# Side-chain replacements in a minibinder against a bacterial polymer-forming cytoskeletal protein

The surface covered by the binder consisted mostly of β-strands of the target, a bacterial polymer-forming cytoskeletal protein. The 88-residue minibinder laid its sheet against this surface and paired its fourth strand with a strand near the target's C-terminus. All structures and outcomes were computed rather than measured, and may not reflect real binding.

Target sequence: MKYGVDYIDGVEVPQLVITEDFVIKGEHRGTVHVESGTLTIQGELHGTLDIQKGAKVIISGEQHGTVSVASGAEVIVYGELHGTTIINCESVVIVEEGGKLAGTLKNEGQLIIRGVFGGAQSGNGKLVLEENGQIKQPIIKNGISYYKWD

Starting binder sequence: EEEIDISPPSTKDVEILHINILVEDDGFILQISVKKGNELYTFFVNFEKPEGFEKVSKEEIEEALEVAKKILKEFFGIENIEFEVEKR

Predicted complex (target, then binder):
Amino acid sequence: MKYGVDYIDGVEVPQLVITEDFVIKGEHRGTVHVESGTLTIQGELHGTLDIQKGAKVIISGEQHGTVSVASGAEVIVYGELHGTTIINCESVVIVEEGGKLAGTLKNEGQLIIRGVFGGAQSGNGKLVLEENGQIKQPIIKNGISYYKWD
Amino acid sequence: EEEIDISPPSTKDVEILHINILVEDDGFILQISVKKGNELYTFFVNFEKPEGFEKVSKEEIEEALEVAKKILKEFFGIENIEFEVEKR
């Protein structure tokens, strides 16, 4: 087995591997590896999303967990990213109008924001605001930084 | 280099969506996401460490979880929380 397994409700489940165009329409729990092609997430993904070189992911629904974007990969977000987003060098994430990146960003590549970004960020990558793109300001109370959405 | 996910406790009035520790080379970040009704709150707490930091100790995880308990109590009135660490 090229990848490991997940434990979901105490049951061992093989991780999902995508090698051609695929659509997740409902809820998927577990790790997803996108080796090639385009994965479209219309529903909800709960787990790690591993996006490898040359692959593309389109998120019109919701992603909960870690997203790792390898060099030469691309992610387009119309919906919501929650959790941690890792953008490696020579990769790109685009948050379109109406989209939200609501979580921690580790950016060594390029993030283009036409929607809203709110969260902690690190790395030496490029963040570009386009059109009506916004970076949400945190609220600081008793040394604690947080974001209130909507 | 390392992420540590923490299973959130079950509550009926406030949904804890995500508690995680992200390891950086100069420390780690405690991240908490909470949904209360239609409102989403995301919290970020930095724990600074000497450069070259690569791994969070058990003691550091416990310290971070005590901060998480404080945040949940102060912002949402949630008390008596038991956490389950998935990578113990």

Each variant was made from, and compared with, the best design so far, called the template. All replacements were in the binder.

## The fourth strand and the neighbouring helix

The first variant combined L40N and F43K. L40 had packed against target H82 and W149 and shared a backbone hydrogen bond with W149, while F43 had rested on target Y146. Predicted affinity stood far below the template's, and no reliable bound arrangement emerged. Polar side chains probably suited these aromatic surroundings poorly.

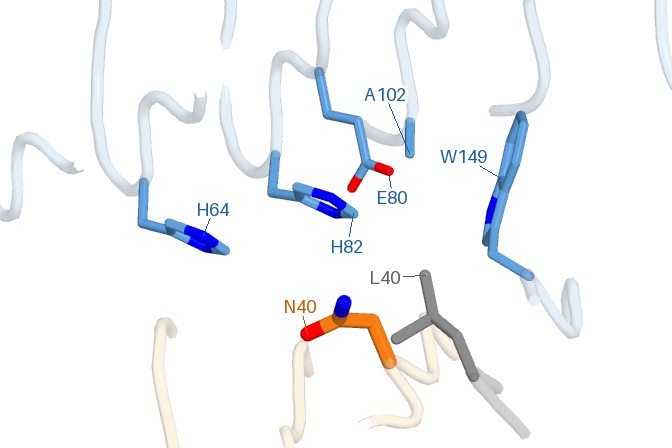
L40N near target H82 and W149, with the old side chain gray, the new one orange and target residues blue. Here and below, any dashes link polar atoms that lie close in one sampled model; the text follows the consensus of the predictions, so the two can differ.

Y41F removed the hydroxyl from a ring lying against target Y146 and K148. Computed affinity held steady. Phenylalanine kept both contacts, suggesting that the hydroxyl contributed little.

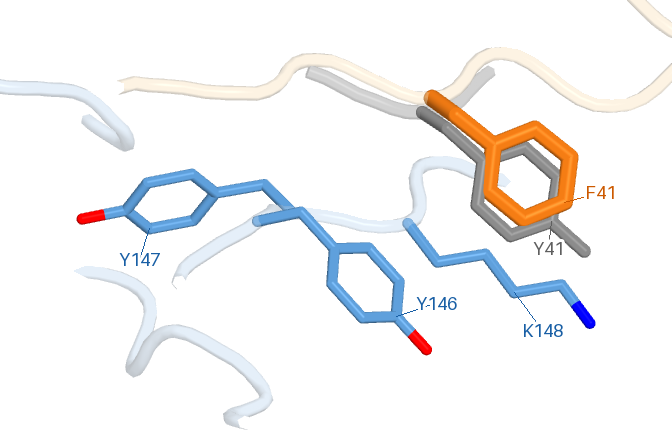
Y41F beside target Y146, Y147 and K148.

L40Y, at the contact with target H82 and W149, was paired with I71F, at a helix position touching target I144. The pair produced much weaker predicted binding. The complex could not be modelled with confidence; either larger ring may have crowded its site.

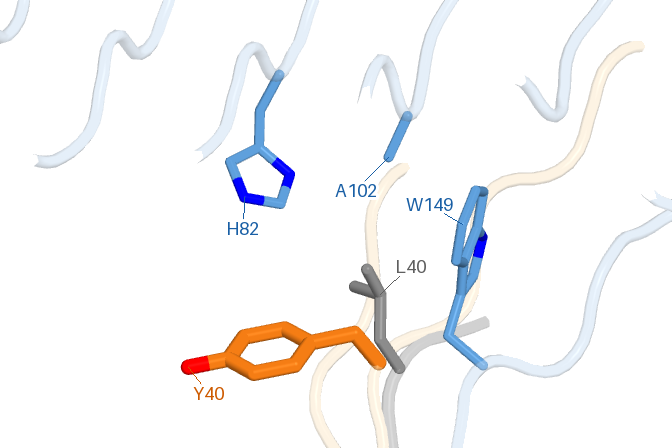
L40Y laid onto the template's pose, near target H82, A102 and W149.

E74D shortened a helix residue that only grazed target N142. It had no appreciable effect on modelled binding. Aspartate made no lasting target contact, but there had been little to lose.

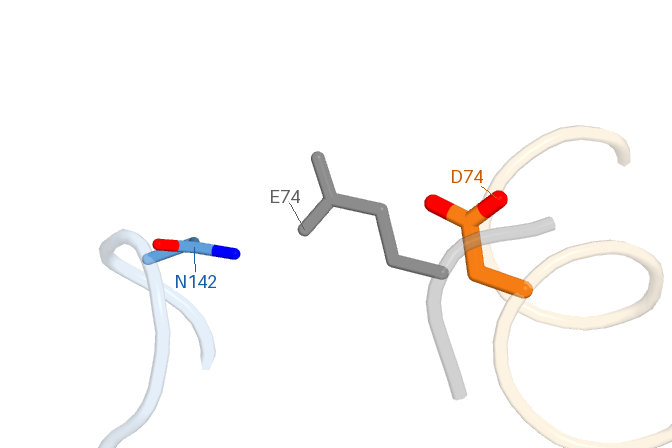
E74D near target N142.

L40N was then introduced alone, replacing the leucine against target H82 and W149. The variant was predicted to bind more loosely than the template, and its placement was uncertain. Asparagine is close to leucine in size, so polarity was the likely problem. The larger loss in the first variant suggested an added cost from F43K.

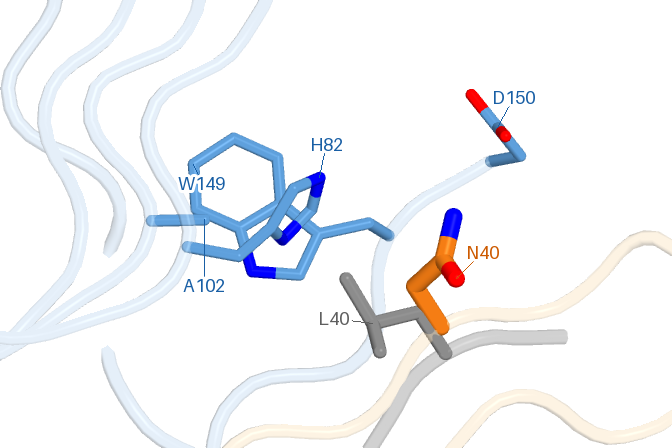
L40N among target H82, A102, W149 and D150.

The same replacement was combined with K55D, in a loop with no persistent target contact. Expected affinity again stood below the template's, with no dependable pose. The loop's charge reversal evidently did not compensate for losing leucine.

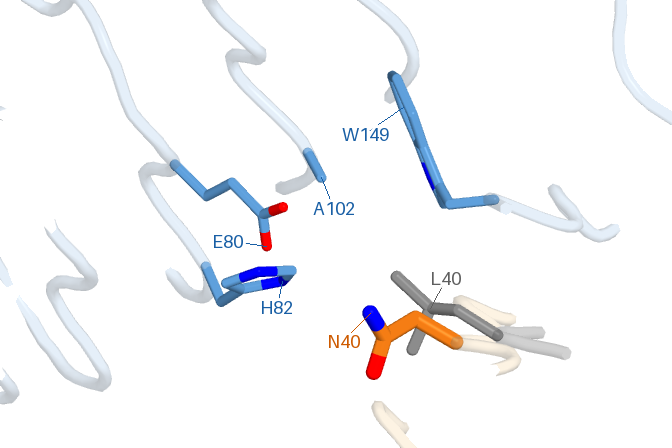
L40N with target E80, H82, A102 and W149.

E39R reversed the charge of a residue that formed a salt bridge with target K148. Predicted affinity was essentially unchanged. Arginine still packed against K148 despite their like charges, implying that the salt bridge was worth little.

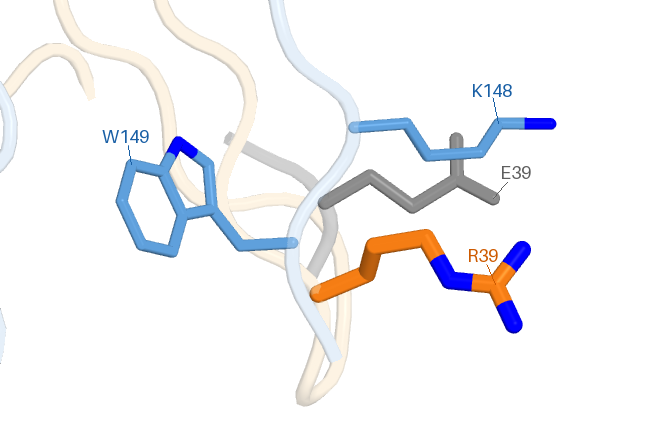
E39R beside target K148 and W149.

F44V replaced a ring that covered target G103, T104, G119 and Y147. The result was unaltered binding in the model. Valine lost this packing but kept the backbone hydrogen bond to target S145. Other contacts shifted, with binder N20 and Q31 gaining hydrogen bonds to target T84 and G83, which may have offset the loss.

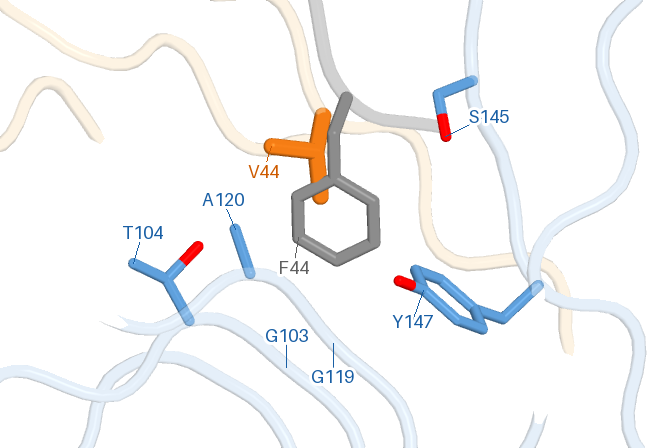
F44V facing target G103, T104, G119 and Y147.

## Across the face of the sheet

L22F changed a second-strand residue lying on target T84 and T104, and L40M accompanied it at the contact with target H82 and W149. Together they improved predicted binding, and the variant became the template. F22 reached from T84 to target I86 and K106, while M40 preserved leucine's contacts. Broader coverage by the ring or a better fit of flexible methionine could each have been responsible.

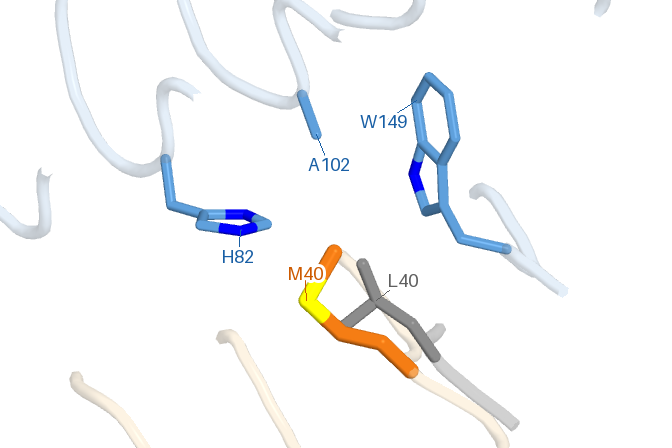
L40M against target H82, A102 and W149.

Next came E3V and S33I. E3 had hydrogen-bonded to target T66 and T84, whereas S33, on the third strand, had no steady partner. The variant was predicted to bind far more tightly, and both replacements were carried forward. V3 only brushed the threonines, but I33 packed on target H82, and binder E1 settled against target K106. Added nonpolar cover on H82, or relief from partly burying a glutamate, might explain the gain.

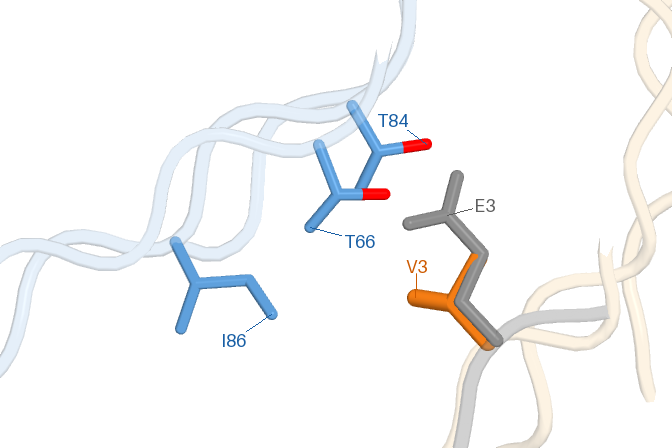
E3V near target T66, T84 and I86.

E24N altered a hydrogen-bond partner of target S122, and Y41E removed the ring against target Y146 and K148. Computed affinity stood below the template's. N24 scarcely reached S122, E41 retained only K148, and binder E39 lost its salt bridge. Uncovering Y146 was a plausible cause, since phenylalanine had kept that contact at no predicted cost.

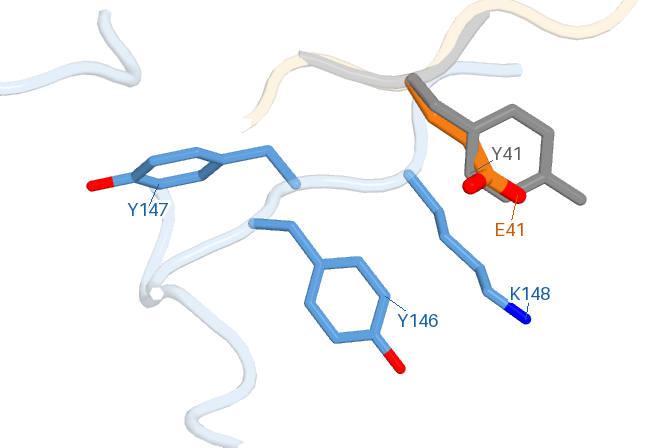
Y41E beside target Y146, Y147 and K148.

L17V shortened a residue in marginal contact with target H64, while F43M replaced the ring on target Y146. Predicted affinity fell sharply. Yet V17 packed on H64 and M43 still met Y146, so the contacts did not explain the loss.

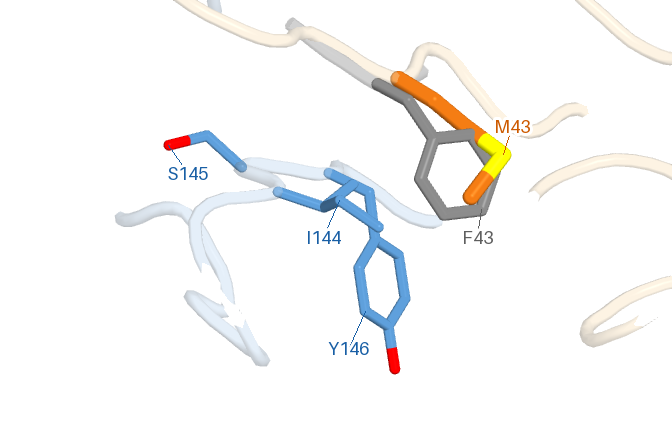
F43M near target I144, S145 and Y146.

H18D replaced a second-strand histidine resting on target G65 and G83. It produced weaker modelled binding. Aspartate hardly reached either residue. Glycines leave backbone exposed, which a flat ring probably covered better than a short, charged side chain.

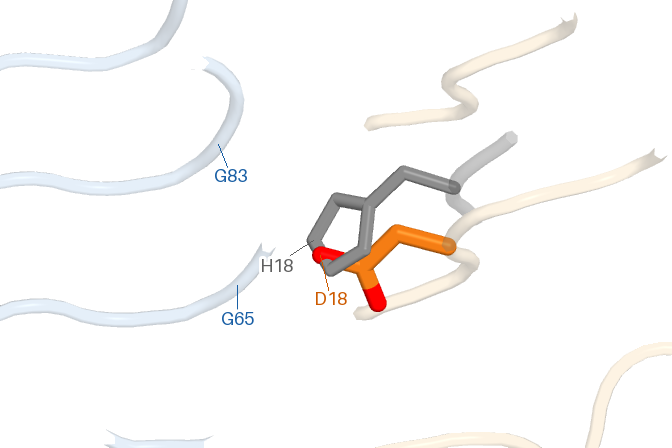
H18D facing target G65 and G83.

M40R changed the residue against target H82 and W149, and F44W enlarged the ring over target G103, T104, G119, A120 and Y147. The pair severely impaired predicted binding and left no credible pose. Charge at the first site, excess bulk at the second, or both may have been the cause.

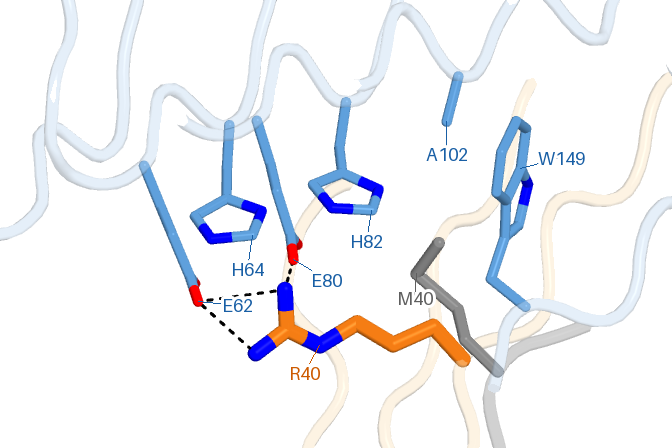
M40R among target H64, E80, H82 and W149.

F22Y added a hydroxyl to the ring spanning target T84, I86, T104 and K106. The variant was expected to bind more loosely than the template. Tyrosine kept I86 and K106 but lost both threonines, suggesting that accommodating the hydroxyl displaced the ring.

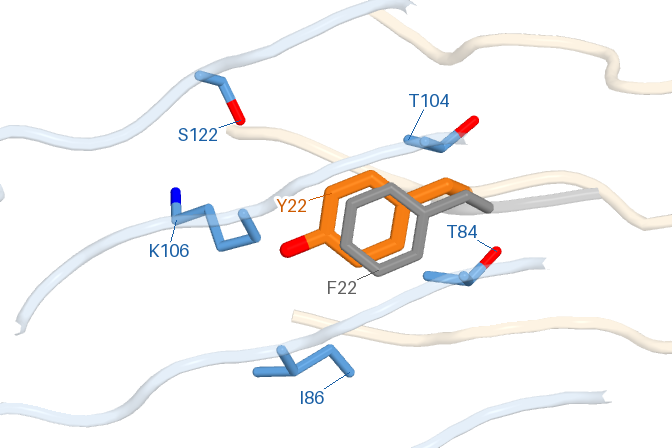
F22Y over target T84, I86, T104 and K106.

## The paired strand and the interface margins

T42V changed a residue whose backbone hydrogen-bonded to target Y147. Predicted affinity stood level with the template's. The bond persisted while nearby packing shifted, as might be expected for a side chain of similar shape at a backbone contact.

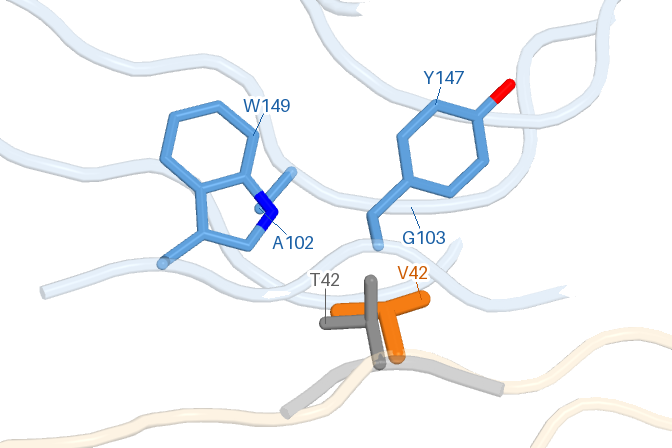
T42V near target A102, G103, Y147 and W149.

F44I replaced the ring over target G103, T104, G119, A120 and Y147 with a branched aliphatic group. Computed affinity rose, and the variant became the template. Isoleucine kept all this packing except T104, along with the backbone bond to target S145. Binder L17, F43 and K87 gained contacts with target H64, I144 and Y7, respectively. Isoleucine may have let the binder seat more closely while still filling a site that valine, in an earlier template, had left uncovered.

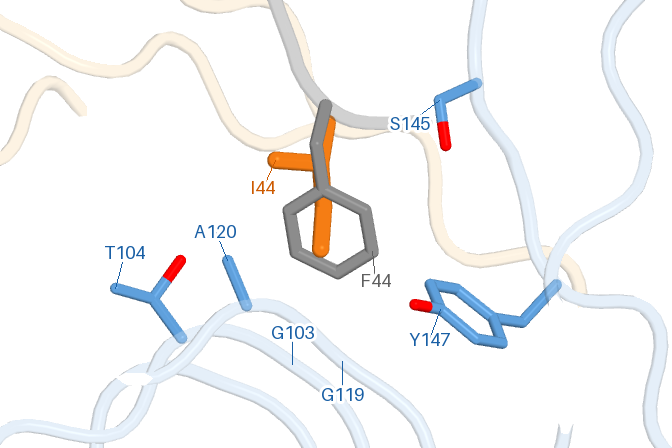
F44I facing target G103, G119, A120 and Y147.

E24K replaced the glutamate bonded to target S122, and V45S changed a residue with no stable target contact. Predicted binding was about the same. Neither new side chain engaged the target. The S122 bond thus appeared dispensable, pointing to Y41E as the likelier cause of the earlier loss with E24N.

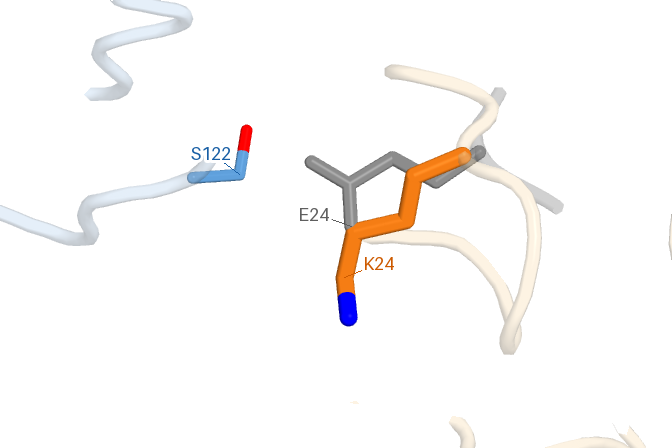
E24K near target S122.

K35Y changed a third-strand residue without a steady partner, and E74R replaced a glutamate that by now hydrogen-bonded to target N142. The pair impaired modelled binding. Y35 only skimmed target E80 and H82, and R74 made just a glancing contact with N142. The lost bond may have mattered, although E74D had been neutral in the starting design and K35Y was not tested separately.

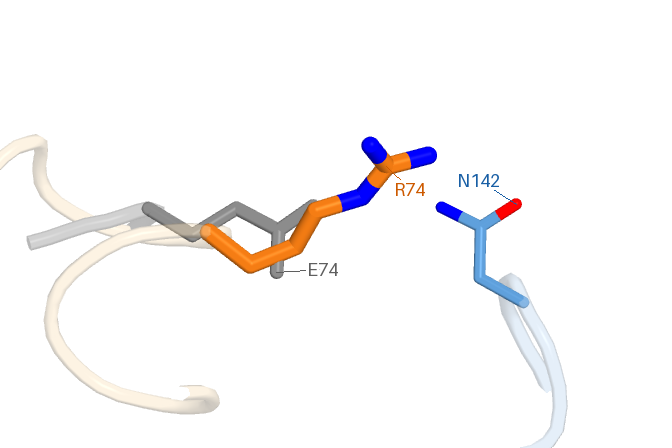
E74R near target N142.

## The final interface

The best design carried E3V, L22F, S33I, L40M and F44I. It was predicted to bind far more tightly than the starting design, with a confidently modelled interface.

Final binder sequence: EEVIDISPPSTKDVEILHINIFVEDDGFILQIIVKKGNEMYTFIVNFEKPEGFEKVSKEEIEEALEVAKKILKEFFGIENIEFEVEKR

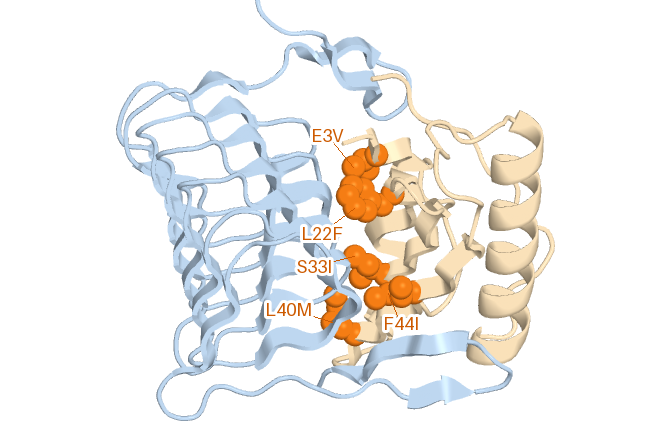
The final complex, with the target pale blue, the binder pale orange and side chains that differ from the start as orange spheres.

The predictions favored a strand paired through the backbone of binder positions 40, 42 and 44 with target W149, Y147 and S145, supported by well-fitted nonpolar side chains. Position 40 suited methionine or leucine against target H82 and W149, and position 44 favored isoleucine over the target's G103–G119 patch. Aromatic rings at binder 41 and 43 covered target Y146 in every template, although their individual contributions remained uncertain.

Across the sheet, the predictions favored phenylalanine over tyrosine at binder 22, against target T84 and I86, and histidine over aspartate at 18, against target G65. Valine at 3 and isoleucine at 33, the latter on target H82, gave the largest predicted gain as a pair. Binder positions 24, 39 and 42 tolerated changes to their polar groups.

The clearest replacements to avoid were L40N, H18D and F22Y, each predicted to weaken binding alone. Tyrosine or arginine at 40, glutamate at 41, lysine or methionine at 43, tryptophan at 44 and arginine at 74 were disfavored only in combinations, and remained suspects rather than established causes.